# Shaping a minibinder against the Tir chaperone

The starting design was a helical minibinder of 92 residues, set against the molecular chaperone Tir from Pseudomonadota.

Target: MKTIKDFQDFLAAVRSETGIDAMTADEDGLMSVRVNDEFNLNLQFIEASGKILCFVETATLPQDAPASVYRELLAAALFGSETAGGYFALESKTGAVVYNYLFDSDRVEADVEQFVETLEKILQLCGMWAMRIEDLLKESEPEHQIEQVTTGRIYP

Starting design: GLSVAEKVRLMKEELRELFAENGIDPNSFFAFQVMDFADEYEEQFAALDDQRLFDIFVEAMKKSIETYALLDDIDPEIVERAKEIVERIRRL

Computed backbone of the complex, before any changes:
């Protein structure tokens, strides 16, 4: 693909494959669709590189999120070992944890079914990580831990 | 012993054989992503022949196998055998 028009034409094939009529790009080459009332699936065509950036806001961290959440997200990124070919990034101002996956538009044009399957796996991964992050945040809450003390002792 | 590049090549060969023996389509999400993970390391880093970097890669490779297997509902026995292949080849 070379142009936003080419991307819009490609999305017609994606709509046919998914049955999701809302999968349409605006004049800036951005498609955004709410999936299963859980995630906004975003696809941005990048004319300069011929890439499609997929990004999904997976969670929002509170300002006081424990170091263990950041540690697990960083560990998951090592060689992309737990991120299925993409990566998680943090918008530090808001605490948004955003999954990013970059497609080669020429490759996905050749196999729309594979592109759609990859999008489904991306959403599955984001669901798994949203649950993992929620669990980590609950484990660090004072009611799930004996309260910390200045001496390192644990209160009942 | 074998160079890092030789180990990565052998790892890919044995994983392909394991997947074929168990009827895993080489174009499935799991098989494709597992092979692509190894191909990426081979292309970018294997020529460095750096044992410490390779040890880190082996741990990441095992986690990658687990992640892709979970996403594609792969039989846990196949997952364990794949990780055993990766670990055994590291020690060659």
């Amino acid at each position: 693909m070379k142009t936003i028009k080419d991307f819009q034409d490609f999305l017609a094939a994606v709509r046919s494959e998914t049955g999701i009529d809302a999968m349409t790009a605006d004049e800036d080459g951005l498609m955004s669709v709410r999936v299963n009332d859980e995630f906004n699936l975003n696809l941005q065509f990048i004319e300069a590189s011929g890439k499609i950036l997929c990004f999904v806001e997976t969670a929002t961290l509170p300002q006081d999120a424990p170091a263990s959440v950041y540690r697990e997200l960083l560990a998951a990124a090592l060689f992309g070992s737990e991120t299925a070919g993409g990566y998680f990034a943090l918008e530090s101002k808001t605490g948004a944890v955003v999954y990013n996956y970059l497609f080669d538009s020429d490759r996905v044009e050749a196999d729309v079914e594979q592109f759609v399957e990859t999008l489904e796996k991306i959403l599955q991964l984001c669901g798994m990580w949203a649950m993992r992050i929620e669990d980590l945040l609950k484990e660090s809450e004072p009611e799930h831990q004996i309260e910390q003390v200045t001496t390192g002792r644990i209160y009942p | 012993g074998l160079s890092v590049a030789e180990k990565v090549r052998l790892m890919k060969e044995e994983l392909r054989e394991l997947f074929a023996e168990n009827g895993i389509d080489p174009n499935s999400f799991f098989a494709f992503q597992v092979m692509d993970f190894a191909d990426e390391y081979e292309e970018q880093f294997a020529a460095l022949d750096d044992q410490r970097l390779f040890d880190i890669f082996v741990e990441a490779m095992k986690k990658s196998i687990e992640t892709y297997a979970l996403l594609d509902d792969i039989d846990p026995e196949i997952v364990e055998r794949a990780k055993e292949i990766v670990e055994r080849i590291r020690r060659l």

The binder's second and third helices lay across the target loop running from L78 to G85, with several hydrophobic side chains gathered around the target's F79. Further along, binder L71 and D72 met the target helix bearing K121. All structures and binding outcomes here were computed predictions, not measurements.

## S64→Y

Binder S64, in the third helix, rested against the target's S81. Following S64→Y, the binder was predicted to bind far less tightly than the starting design, which remained the working design. The mutant had no reliable docked position. Probably the aromatic ring could not fit so close to the loop.

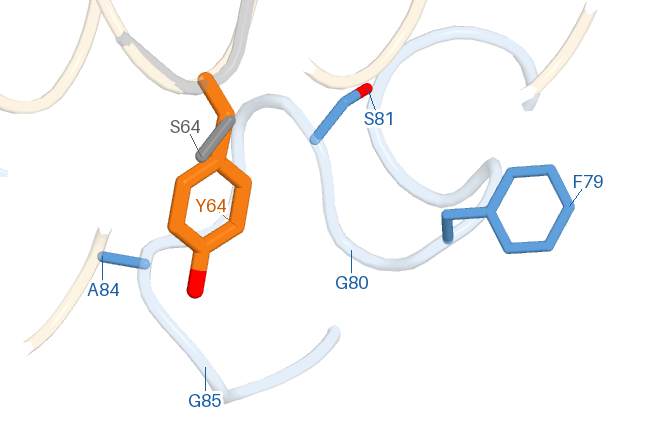
S64→Y overlaid on the earlier pose near target F79, G80, S81 and A84, with the old side chain gray, the new one orange and target residues blue. Each close-up shows one of several predicted models, with close polar atoms joined by dashes; the description keeps to bonds found in a majority of the models.

## A60→M

One turn earlier, binder A60 touched the target's F79. With methionine there, the computed outcome was a steep decline, and the alanine stayed. No convincing placement emerged, so contacts could not explain the loss.

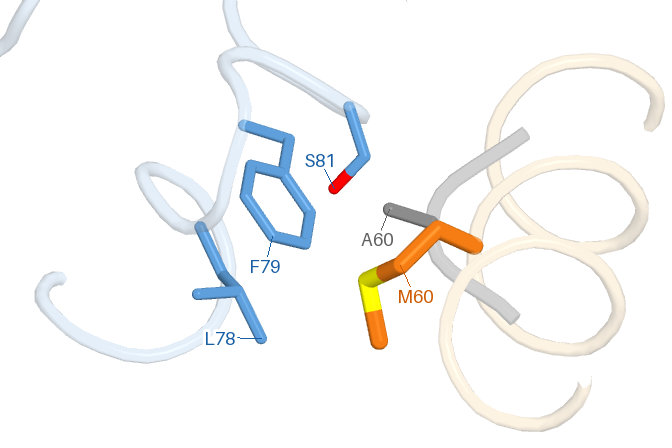
A60→M beside target L78, F79 and S81.

## F37→M

Binder F37, in the second helix, lay against target F79 and S81. F37→M seemed to enhance predicted affinity, and this mutant became the working design. Methionine kept both contacts, while binder F57 gained contact with F79 and binder Y68 hydrogen-bonded to the backbone of target G80. Removing the bulky ring may have let the neighbours settle onto the loop.

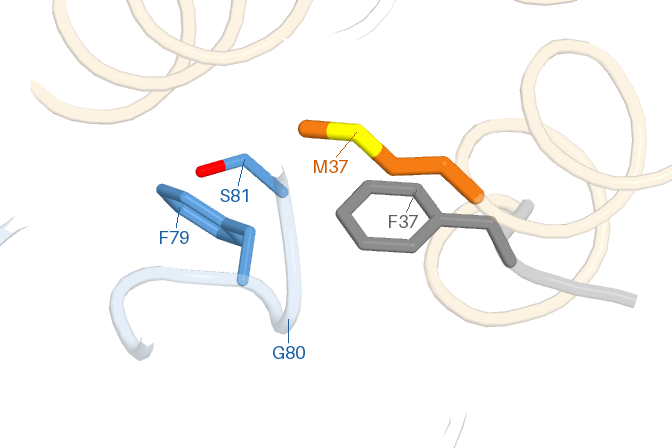
F37→M beside target F79, G80 and S81.

## A60→F

Binder A60 now only grazed target L78, F79 and S81. Against the working design, A60→F was predicted to make a poorer binder and was dropped. The ring packed against all three and reached target A75. As with methionine, added hydrophobic bulk apparently did not suit this position.

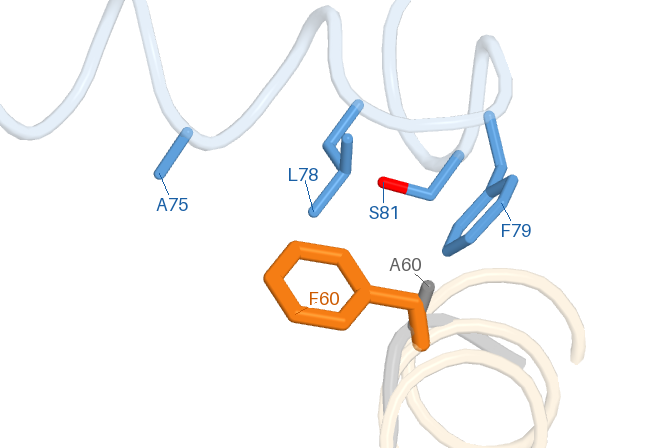
A60→F beside target A75, L78, F79 and S81.

## D55→E

Binder D55, in the third helix, had no lasting contact with the target. After D55→E, binding was expected to be about as tight as before, and the aspartate was retained. Glutamate carried the same charge and likewise stayed clear of the target.

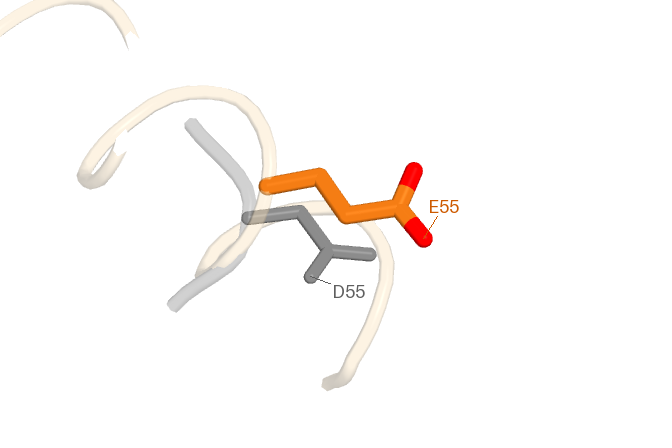
D55→E, with no target residue close enough to draw.

## M37→P

Binder M37 sat against target F79 and S81. When proline replaced it, the modelled outcome was essentially no change, so methionine stayed. Proline only brushed F79; binder A60 gained contact with that ring, and binder L71 lost contact with target M128. Close packing from position 37 appeared dispensable.

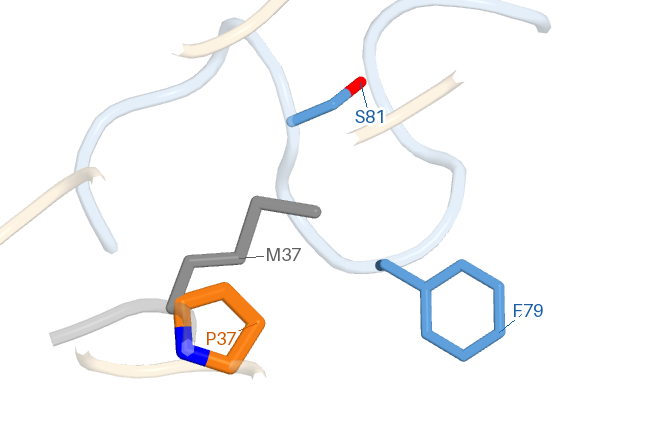
M37→P beside target F79 and S81.

## A60→K

Binder A60 still made only glancing contact with target L78, F79 and S81. A60→K appeared to raise predicted affinity and was carried forward. Lysine packed against those residues and hydrogen-bonded to the backbone of target A75, although binder K63 came near the like-charged target R132. The polar tip, which methionine and phenylalanine lacked, probably made the difference.

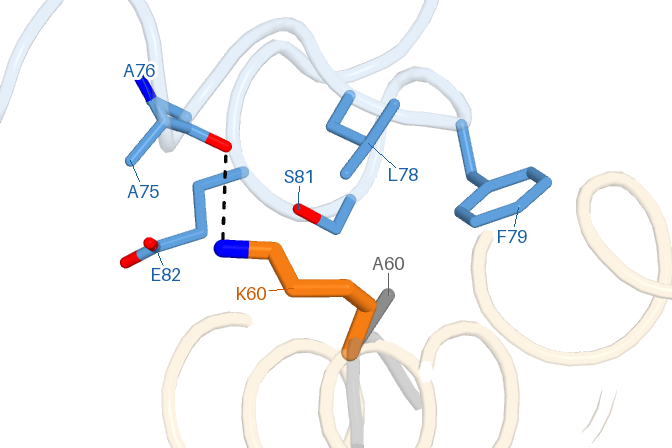
A60→K beside target A75, L78, F79 and S81.

## K60→L

Binder K60 combined packing along the loop with its bond to target A75. Compared with the working design, K60→L was predicted to give a much poorer binder, so lysine remained. Leucine still touched target L78, F79 and S81 but could not form the hydrogen bond. Binder T67 and Y68 also lost packing on target E82 and S81, respectively. This supported the inference that greasy contact alone was insufficient here.

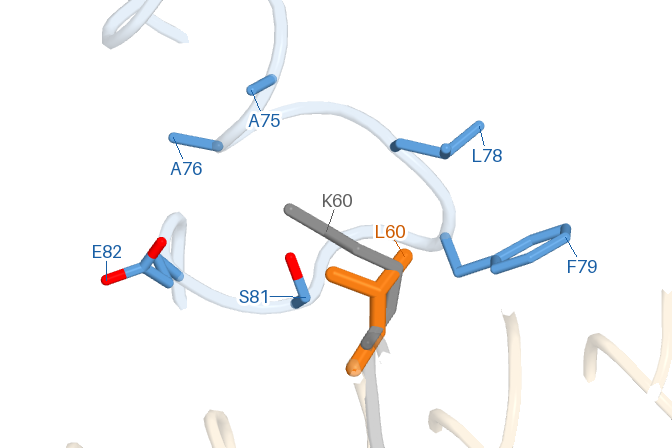
K60→L beside target A75, L78, F79 and S81.

## M37→V

Binder M37 bridged target F79 and S81. With M37→V, the binder was expected to hold on about as tightly, and the working design stood. Valine touched only S81, and binder T67 lost its hydrogen bond and packing with target E82. Since methionine, proline and valine fared alike, the earlier gain probably came from removing phenylalanine.

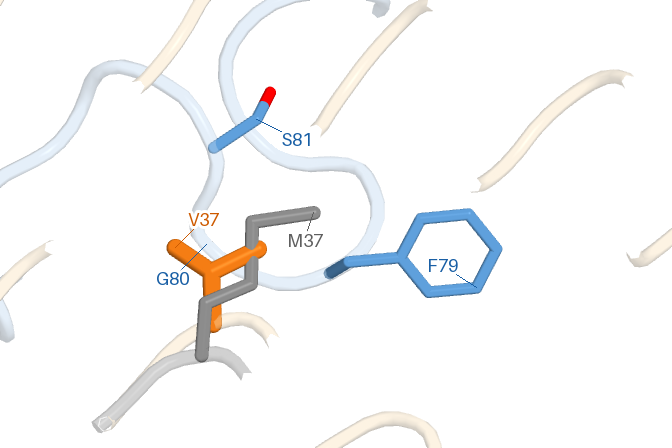
M37→V beside target F79, G80 and S81.

## F29→E

Binder F29, in the second helix, leaned on target A84 and K121. Changing it to glutamate produced a large decline in predicted binding, and the substitution was discarded. Glutamate scarcely reached A84 and formed no salt bridge with K121, while binder L71 lost contact with target L125. The ring had likely been valuable as a cover for alanine and the lysine's hydrocarbon stem.

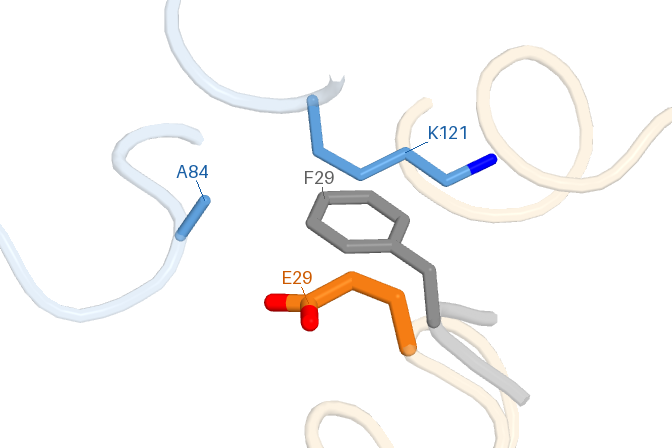
F29→E beside target A84 and K121.

## F57→D

Binder F57, in the third helix, packed against target F79. F57→D seemed to diminish computed affinity and was not kept. Aspartate still touched F79, and binder Q33 gained a hydrogen bond to the backbone of target A84, but binder Y68 lost its packing on target S81. A carboxylate was presumably a poor partner for the nonpolar ring.

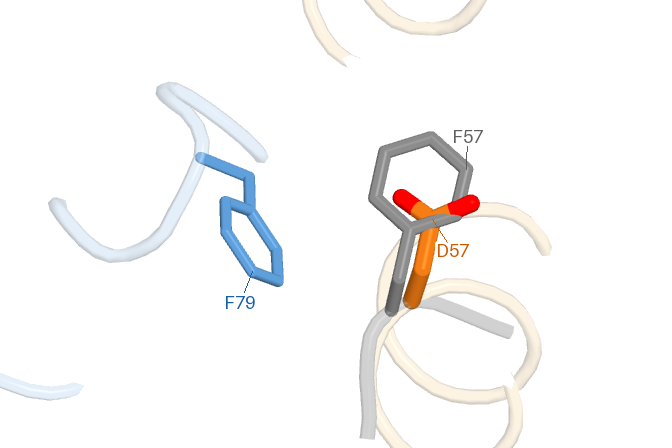
F57→D beside target F79.

## L71→D

Binder L71 lay against target Q124, L125 and M128, with a backbone hydrogen bond to K121. Against the working design, L71→D was predicted to leave a far weaker binder, so leucine stayed. The hydrogen bond survived, but the packing vanished, and binder T67 lost its contacts with target E82 and M128. The short, charged side chain probably could not cover this largely hydrophobic patch.

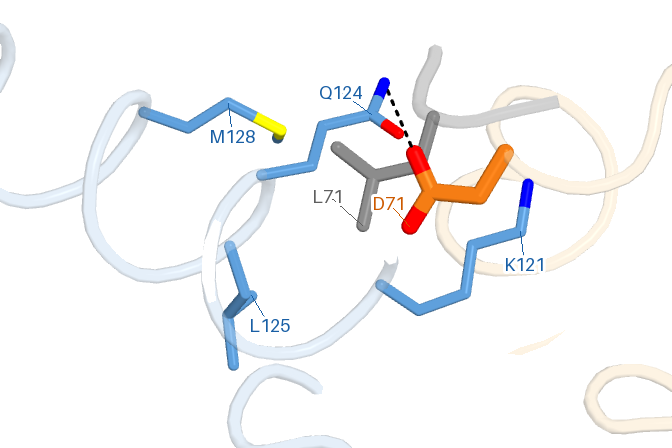
L71→D beside target K121, Q124, L125 and M128.

## L53→V

Binder L53, early in the third helix, also touched target F79. Following L53→V, predicted binding was about as tight, and leucine was retained. Valine hardly reached the ring, while binder Q33 gained a hydrogen bond to the backbone of target A84. Either that bond compensated or the leucine contact had contributed little.

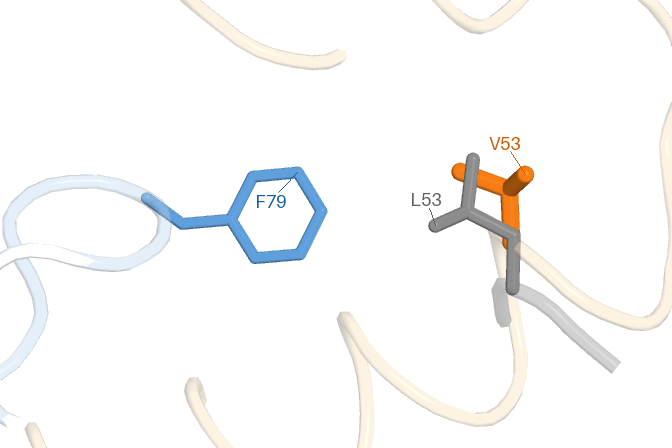
L53→V beside target F79.

## Q33→R

Binder Q33, in the second helix, rested on target A84. With arginine in its place, the computed outcome was an improvement, and the mutant became the working design. Arginine also packed on A84, and binder Y68 lost its packing on target S81. These contacts did not explain the gain.

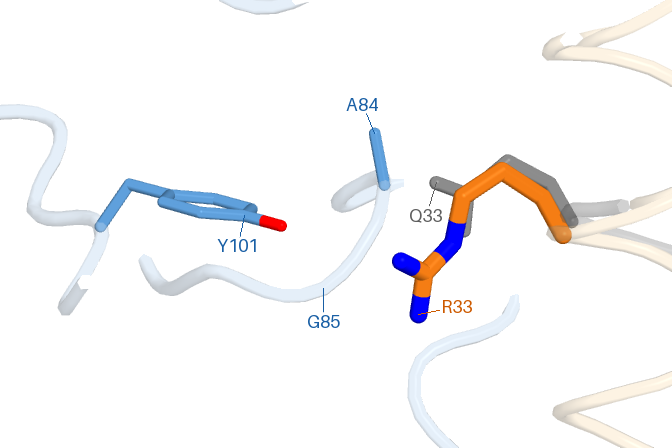
Q33→R beside target A84, G85 and Y101.

## A5→D

Binder A5, in the first helix, made no persistent target contact. A5→D appeared to leave predicted affinity intact and was not adopted. Aspartate also lay away from the interface, which probably made its charge tolerable. Binder T67 lost its packing on target E82 without evident cost.

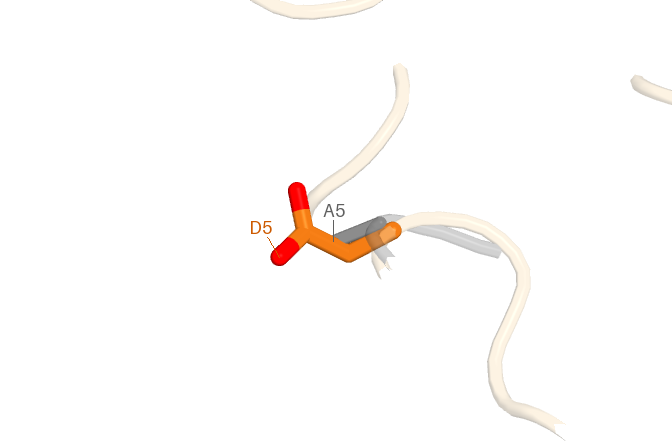
A5→D, with no target residue close enough to draw.

## L48→G

Binder L48, in the second helix, had no steady partner on the target. Relative to the working design, L48→G was predicted to leave binding essentially unchanged, and leucine stayed. Glycine made no lasting contact either, suggesting that the interface did not depend on this side chain.

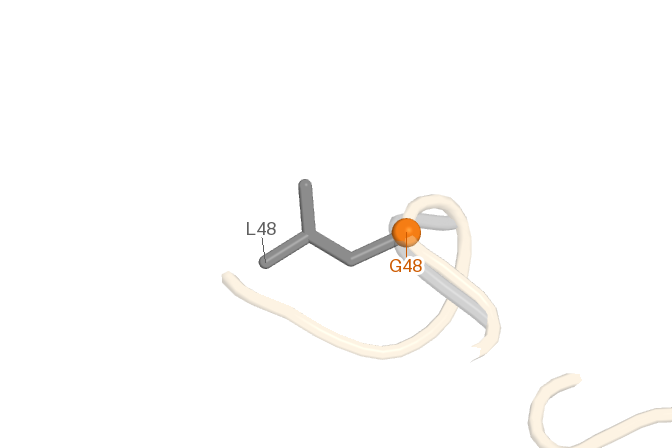
L48→G, with no target residue close enough to draw.

## The resulting design

The best design carried Q33→R + F37→M + A60→K. It had a confidently modelled interface and was predicted to bind far better than the start.

Final design: GLSVAEKVRLMKEELRELFAENGIDPNSFFAFRVMDMADEYEEQFAALDDQRLFDIFVEKMKKSIETYALLDDIDPEIVERAKEIVERIRRL

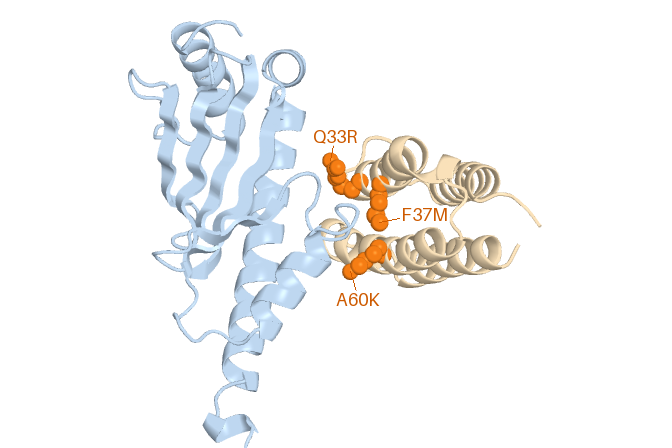
The whole final complex, with the target pale blue, the binder pale orange and side chains differing from the start as orange spheres.

## What this target wants

The predictions favored nonpolar cover in two places. Target F79 was surrounded by binder M37, Y41, F45, L53 and F57, while the target helix bearing K121 and L125 met binder F29 and L71. Acidic replacements at 29, 57 and 71 all weakened predicted binding. Position 37 did better with smaller side chains than with phenylalanine, and 53 tolerated valine.

Along the loop, the predictions favored polar groups that could reach the target's backbone. Binder position 60 preferred lysine, bonded to target A75, over alanine, and disfavored the larger hydrophobic residues tried. Position 64 suited a small serine, bonded to target S81, and not tyrosine. Binder Y68 bonded to the backbone of target G80, S81 and A84, and binder D72 formed a salt bridge with target K121, though neither was tested by substitution. Arginine was favored over glutamine at binder position 33 for unclear reasons, while substitutions away from the interface, at 5, 48 and 55, made little predicted difference.